# Recognizing a mixed surface on ribosomal protein eL27y

A surface that mixes hydrocarbon with charge poses two problems at once: a binder must cover the nonpolar side chains without stranding nearby polar groups away from water. The target here, large ribosomal subunit protein eL27y from Arabidopsis thaliana, presents such a surface. Leucine, isoleucine and methionine project from its strands, while the adjoining loops carry glutamine, histidine and arginine.

Target sequence: MVKFLKQNKAVILLQGRYAGKKAVIIKSFDDGTSDRRYGHCLVAGLKKYPSKVIRKDSAKKTAKKSRVKCFIKLVNYQHLMPTRYTLDVDLKEVATLDALKSKDKKVTALKEAKAKLEERFKTGKNRWFFTKLRF

Starting minibinder, 92 residues: GEKKRLLKAIEKTLLEIIKRAGVDIKEYKKERKKLLKKMKGFSEKFLRRILRMLRIAREVVEDKEDFLVFLNPLRAAVAAGNDEDYWGDDDD

Structure prediction before any mutation:
Amino acid sequence: MVKFLKQNKAVILLQGRYAGKKAVIIKSFDDGTSDRRYGHCLVAGLKKYPSKVIRKDSAKKTAKKSRVKCFIKLVNYQHLMPTRYTLDVDLKEVATLDALKSKDKKVTALKEAKAKLEERFKTGKNRWFFTKLRF
Amino acid sequence: GEKKRLLKAIEKTLLEIIKRAGVDIKEYKKERKKLLKKMKGFSEKFLRRILRMLRIAREVVEDKEDFLVFLNPLRAAVAAGNDEDYWGDDDD
Repeated sequence: MVKFLKQNKAVILLQGRYAGKKAVIIKSFDDGTSDRRYGHCLVAGLKKYPSKVIRKDSAKKTAKKSRVKCFIKLVNYQHLMPTRYTLDVDLKEVATLDALKSKDKKVTALKEAKAKLEERFKTGKNRWFFTKLRF
Repeated sequence: GEKKRLLKAIEKTLLEIIKRAGVDIKEYKKERKKLLKKMKGFSEKFLRRILRMLRIAREVVEDKEDFLVFLNPLRAAVAAGNDEDYWGDDDD
């Protein structure tokens, strides 16, 4: 049985700079595009993971521990592994192909994706996604 | 040498993945041997890329369905071999 690479599917990168990092699929291009003639997808992922927050932590300490760093990139299907998990954070309006065309747009998209992912982490939902793989 | 160490680590890690998936190691013996034979022709650089890929999968694969999903990228990587275009597609 084959898992589909669809929007909101959580994946693990197997190759490249971010090998071992968790990401979520924003948009898939099963038949490729003019620039990339192979199946690929746009993902947003965690470059740096948040730390565990405890109830005794001050608001300032909680904010620091909740920080993440993100990446947004195009990934060849063959360089990722889909998982059974999903992440339903609305990143489609933020992480776009257009955002990757210039450094200014990419910086803006990364800031917005970071904010949305930090907000989700603070709810306590999707703990698996925000937990670093142990290898 | 170093290639032999990498090939041994690759085989060990692949067997660990198969075991974690709950798959009988005999079920994929022919394909496993075919993949390992092809990898003998790889450079150390590509063997390290394969081993890293396997070590990531070892932490993620929990059942047979996960293992079957992982076989696709593994087959593609072994088929690509020394093809730098395949391995460099995601690098900036």

All structures and outcomes described here are computed predictions, and none has been tested by experiment.

In the starting complex, binder helices 3 and 4 cover the target's Ile12, Leu14 and Met81. Acidic binder residues pair with the target's Arg84, and the binder's C-terminal tail runs past the target's Gln15 and His79. Each variant carries edits chosen by a script and is compared with the parent sequence, meaning the best design up to that point.

## The polar rim and the binder's tail

The first variant is Arg49→Tyr/Asp63→Val/Asp90→Thr, and computed binding goes down. In the loop after helix 3, Asp63 forms a salt bridge with the target's Arg84, which valine only grazes. In the tail, Asp90 hydrogen-bonds with the target's Lys73, Asn76 and His79, whereas threonine bonds to the target's Arg36 instead. Tyr49, on helix 3, settles against the target's Gln15. Removing carboxylates from a basic neighborhood is a plausible cost, although no edit is tested alone. The parent sequence stays.

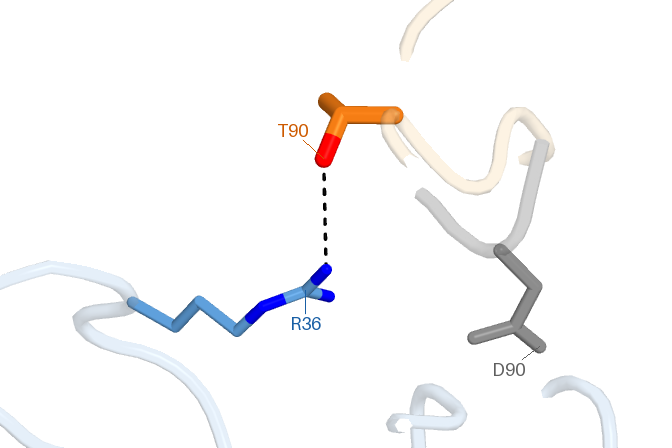
Asp90→Thr near the target's Arg36, with the old binder laid onto the new pose; the old side chain is gray, the new one orange and the target blue. The close-ups each come from a single predicted structure, whose polar contacts are dashed; the discussion ignores those that don't recur across predictions.

With Arg49→Asn/Glu65→Phe/Trp87→Asn, computed binding is essentially unchanged. Phe65, on helix 4, finds the target's Phe4, where glutamate has no steady partner. Meanwhile the binder draws back from the target's Gln15: position 49 loses its faint contact, and Asn87 only brushes a residue that tryptophan rests against. Gains and losses may cancel, or all may be minor. The edits are not kept.

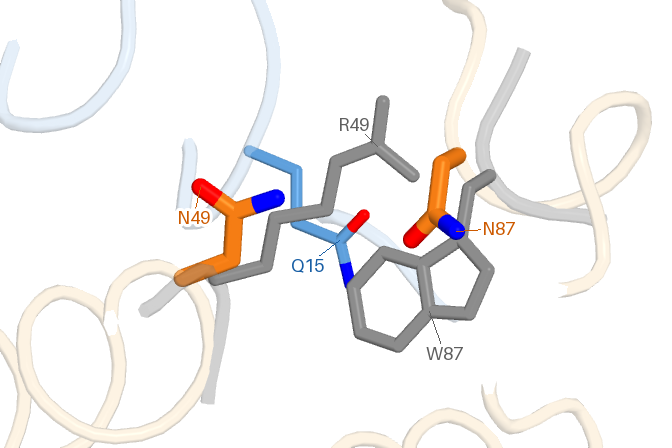
Trp87→Asn and Arg49→Asn beside the target's Gln15.

## Helices 3 and 4 and the neighboring tail

Ile25→Pro/Asn72→Ser/Pro73→Lys sends computed binding up. Pro73, in helix 4, lies against the target's Leu14. Lysine instead runs along the target's Gln78 and Leu80 and hydrogen-bonds to the backbone of its Tyr77 and Leu80. A long side chain ending in a hydrogen-bond donor suits exposed carbonyls, and replacing proline may also steady the helix. Ser72 scarcely reaches the target's Gln78, and position 25, on helix 2, has no steady target contact. Position 73 is thus the likeliest contributor, though it is not isolated. All three edits enter the parent sequence.

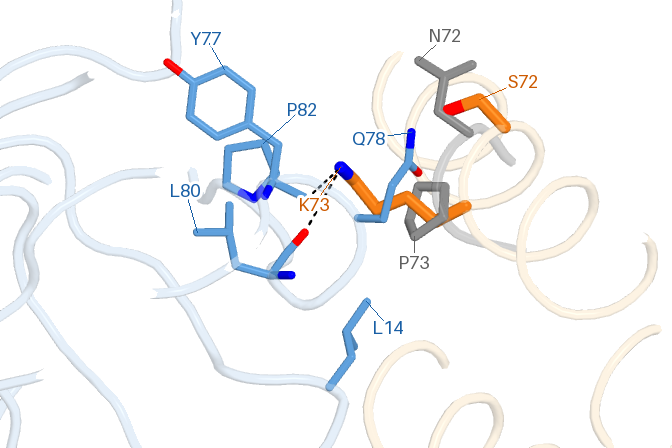
Pro73→Lys and Asn72→Ser with the target's Leu14, Tyr77, Gln78, Leu80 and Pro82.

For Thr13→Val/Ser72→Asn/Lys73→Ala/Trp87→Phe, computed binding holds about level. Alanine gives up the lysine's hydrogen bonds, but Phe87 keeps the contact with the target's Gln15 and adds a backbone-to-backbone bond with its Gly16. The binder's Val60 also regains contact with the target's Met81. Asn72 makes only glancing contacts, and Val13, on helix 1, makes no steady ones. Either the gains compensate, or the lysine's bonds matter less than their appearance suggests. The parent sequence is retained.

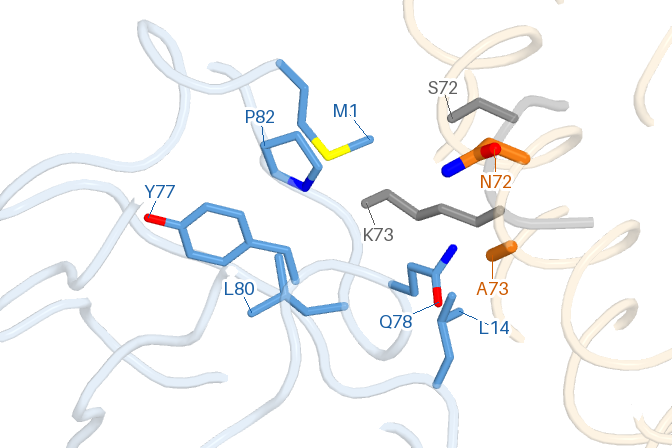
Lys73→Ala and Ser72→Asn with the target's Met1, Leu14, Tyr77, Gln78 and Leu80.

Val60→Gln/Val69→Trp/Trp87→Asn takes computed binding sharply down. In the parent sequence, Val60 on helix 3 meets the target's Ile12, and Val69 on helix 4 fits against its Met81 and Pro82. The variant has no reliably predicted pose, so its contacts cannot be read. Because Asn87 also appears in an earlier neutral variant, suspicion falls on the valine replacements. Glutamine would bring an amide into a nonpolar contact, and tryptophan may be too large for the space. The variant is discarded.

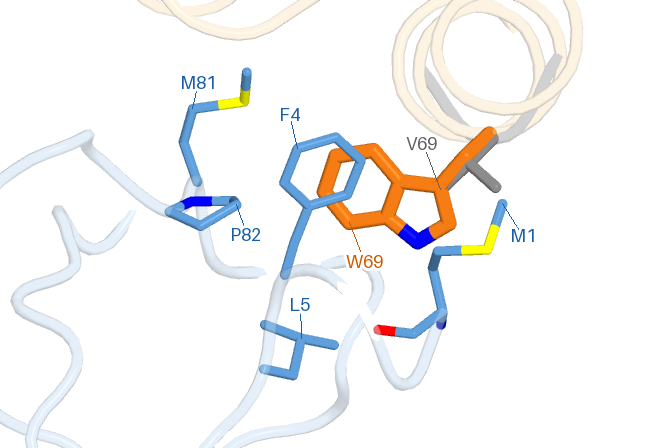
Val69→Trp, with the old binder laid onto the new pose, near the target's Met1, Phe4, Leu5, Met81 and Pro82.

Under Met53→Asp/Tyr86→Asn/Asp89→Tyr/Asp92→Glu, computed binding goes down by a large margin. Position 53, on helix 3, still touches the target's Leu14, but now offers a carboxylate, which is costly to remove from water. Asn86 loses the tyrosine's hold on the target's Gln78 and His79. The pose shifts, and the binder's Ile56 leaves the target's Ala19, Gly20 and Phe135. Tyr89 and Glu92 make new hydrogen bonds, to the target's Gly16 and Arg17 respectively, yet these apparently cannot make up the difference. The charge at 53 and the missing ring at 86 are both plausible causes. Nothing is carried forward.

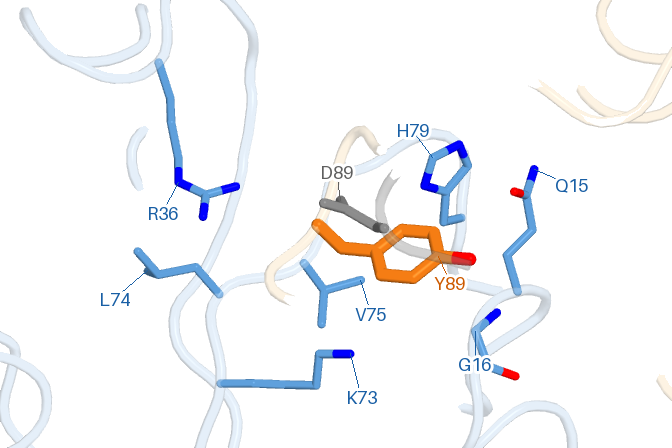
Asp89→Tyr among target residues including Gln15, Gly16, Lys73 and His79.

The variant Thr13→Val/Lys73→Pro/Trp87→Phe moves computed binding down. Proline returns to the target's Leu14 and forfeits the bonds to its Tyr77 and Leu80. Phe87 stays on the target's Gln15, and Val13 has no steady partner. The same edits at 13 and 87 are tolerated alongside Asn72 and Ala73, which points toward proline as the liability. Since alanine also lacks the lysine's bonds, proline's effect on the helix may matter, although the two variants differ at 72 as well. The parent sequence stands.

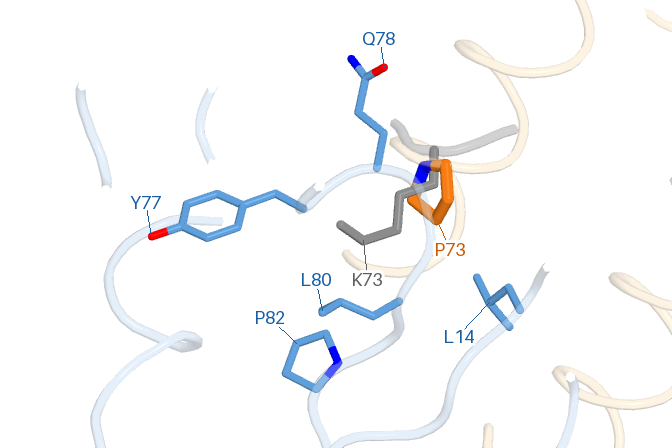
Lys73→Pro with the target's Leu14, Tyr77, Gln78, Leu80 and Pro82.

## The target's C terminus and its His79 loop

With Glu59→Ala/Tyr86→Trp, computed binding goes up. On helix 3, Glu59 touches the target's Phe135. Alanine keeps that contact and adds the target's Leu133, which the binder's Val60 now reaches too. A small, uncharged side chain probably suits this hydrophobic corner better. In the tail, Trp86 preserves the tyrosine's contacts with the target's Gln78 and His79, including the backbone hydrogen bond, while offering a broader ring. Their contributions cannot be separated, and both edits join the parent sequence.

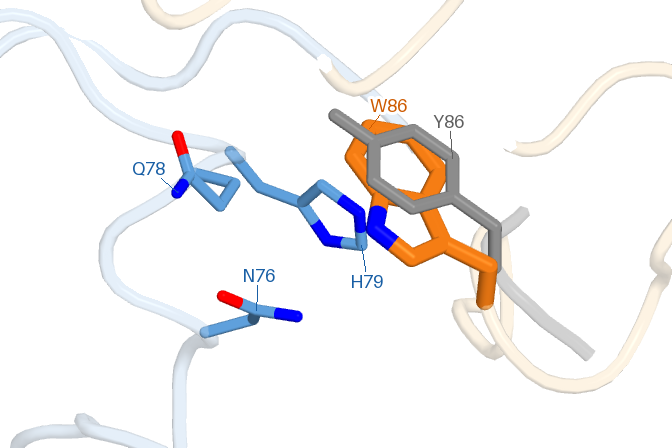
Tyr86→Trp beside the target's Asn76, Gln78 and His79.

## The scaffold behind the interface

Lys4→Glu/Lys8→Arg/Lys33→Arg leaves computed binding about where it is. These positions on helices 1 and 2 have no lasting target contact before or after, which may explain why even a charge reversal is tolerated. Contacts elsewhere rearrange with no clear net effect, and the edits are dropped.

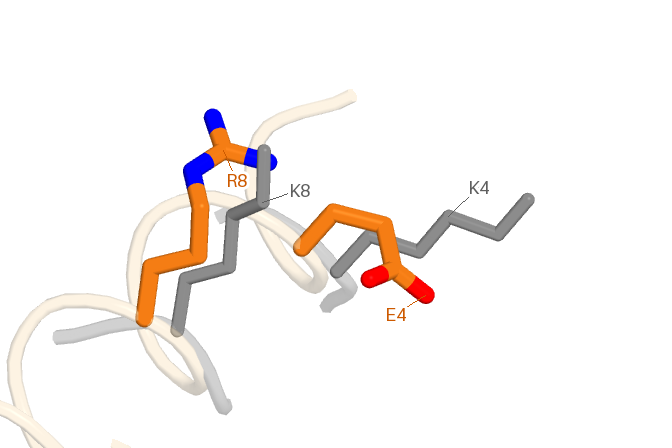
Lys4→Glu and Lys8→Arg, with no target residue close enough to draw.

After Ile17→Val/Arg32→Lys, computed binding shows no appreciable change. Both are conservative replacements, on helices 1 and 2, and neither engages the target. The binder's Arg55 gains contact with the target's Phe135, and its Glu65 with the target's Met1, without evident benefit. The parent sequence remains.

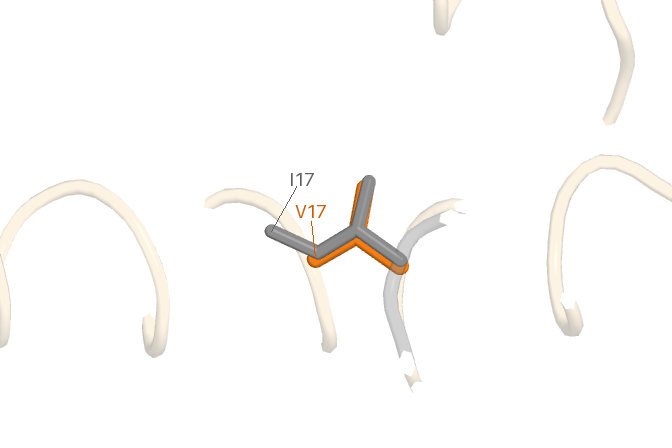
Ile17→Val, with no target residue within drawing range.

Ile18→Met/Leu35→Met/Phe46→Thr/Asn82→Asp nudges computed binding slightly up. The positions lie in helices 1, 2 and 3 and a loop, respectively, and none touches the target steadily in either form. The binder's Trp87 gains a backbone hydrogen bond to the target's Gln15. A subtle adjustment of the fold is possible, but the contacts do not reveal which edit helps. All four pass into the parent sequence.

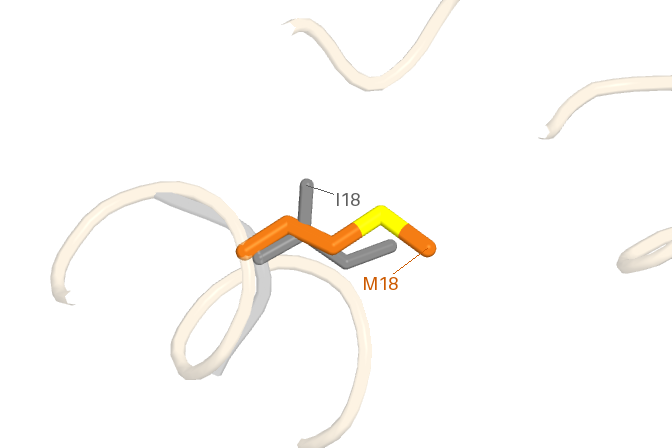
Ile18→Met, with no target residue near enough to show.

In Gly1→Ser/Lys4→Glu/Lys19→Arg/Lys64→Arg, computed binding stays much the same. The edited residues, at the N terminus and on helices 1 and 4, have no steady target partners before or after. A backbone hydrogen bond appears from the binder's Asp91 to the target's Arg17, but brings no apparent advantage. These edits are set aside.

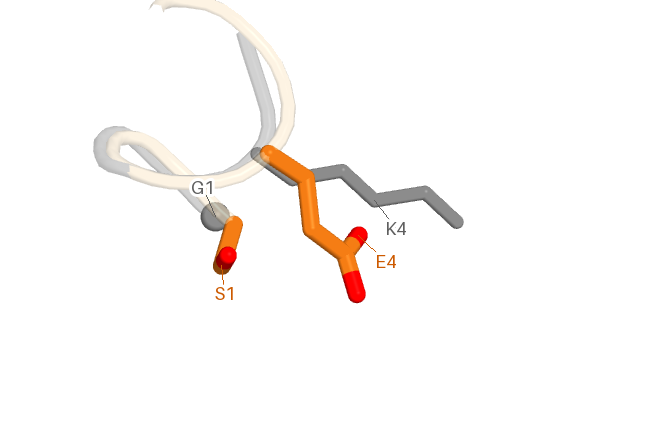
Gly1→Ser and Lys4→Glu, with no target residue close enough to appear.

## Around the target's Gln15 and Gln78

Trp87→Thr/Asp89→Tyr keeps computed binding roughly level. Asp89 has no steady partner in the parent sequence, whereas tyrosine hydrogen-bonds to the target's Arg36 and Tyr38 and lies along its Leu74, Val75 and Asn76. Thr87 trades the target's Gln15 for a backbone bond to its His79, and the binder's Arg52 also loses its bond to that glutamine. The tail seems to exchange one set of interactions for another of similar worth. Neither edit is adopted.

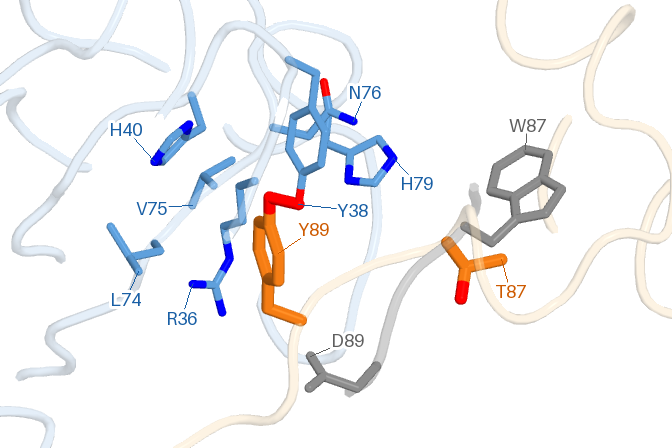
Asp89→Tyr and Trp87→Thr with target residues including Arg36, Tyr38, Leu74, Val75, Asn76 and His79.

With Ala9→Lys/Arg52→Lys/Lys73→Thr/Trp87→Phe, computed binding goes down. On helix 3, Lys52 touches the target's Ala19 and Phe135 but lacks the arginine's hydrogen bond to its Gln15. The shorter Thr73 bonds to the target's backbone at Gln78 instead of Tyr77 and Leu80, and the binder's Phe70, Ala76 and Trp86 each lose a contact. Phe87 preserves the tryptophan's interactions, and position 9, on helix 1, has no steady ones. The edits at 52 and 73 are therefore the likelier causes, and the parent sequence is kept.

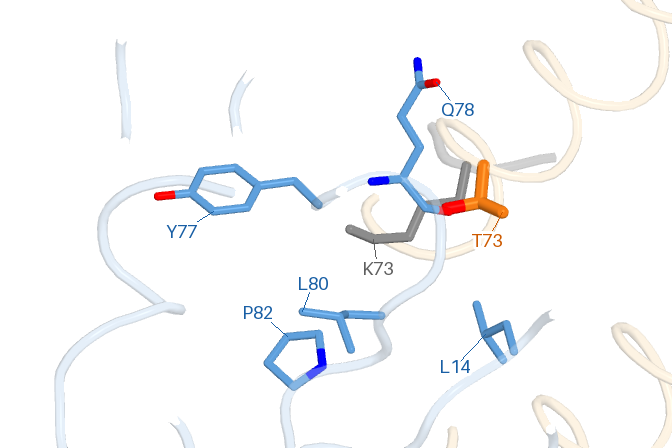
Lys73→Thr with the target's Leu14, Tyr77, Gln78, Leu80 and Pro82.

## The interface as a whole

The best design combines Ile25→Pro/Asn72→Ser/Pro73→Lys, Glu59→Ala/Tyr86→Trp and Ile18→Met/Leu35→Met/Phe46→Thr/Asn82→Asp. Its computed binding is far above that of the starting design, and its interface is predicted with confidence.

Final sequence: GEKKRLLKAIEKTLLEIMKRAGVDPKEYKKERKKMLKKMKGFSEKTLRRILRMLRIARAVVEDKEDFLVFLSKLRAAVAAGDDEDWWGDDDD

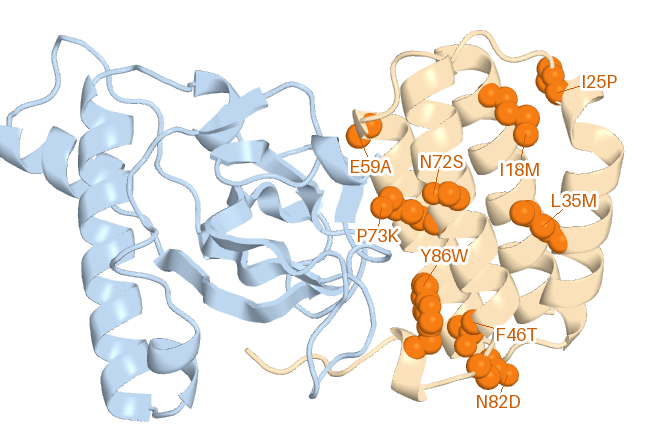
The final complex, with the target pale blue, the binder pale orange and side chains that differ from the start as orange spheres.

The predictions favor a nonpolar center, with the binder's Met53, Ile56, Ala59, Val60, Val69 and Phe70 covering the target's Ile12, Leu14, Met81, Pro82, Leu133 and Phe135. Around it, they favor long hydrogen-bond donors: Arg52 for the target's Gln15, and Lys73 for its backbone at Tyr77 and Leu80, although alanine at 73 is tolerated in one combination. In the binder's tail they favor a large aromatic residue at 86, while 87 accepts varied side chains.

The edits to avoid are inferred from variants that change several positions together. On that evidence, the predictions disfavor a charge at binder position 53, a polar group at 60, bulk at 69, proline at 73 and loss of the ring at 86. They also lean toward keeping the binder's Asp63 and Asp90, though neither holds a steady target contact in the final complex.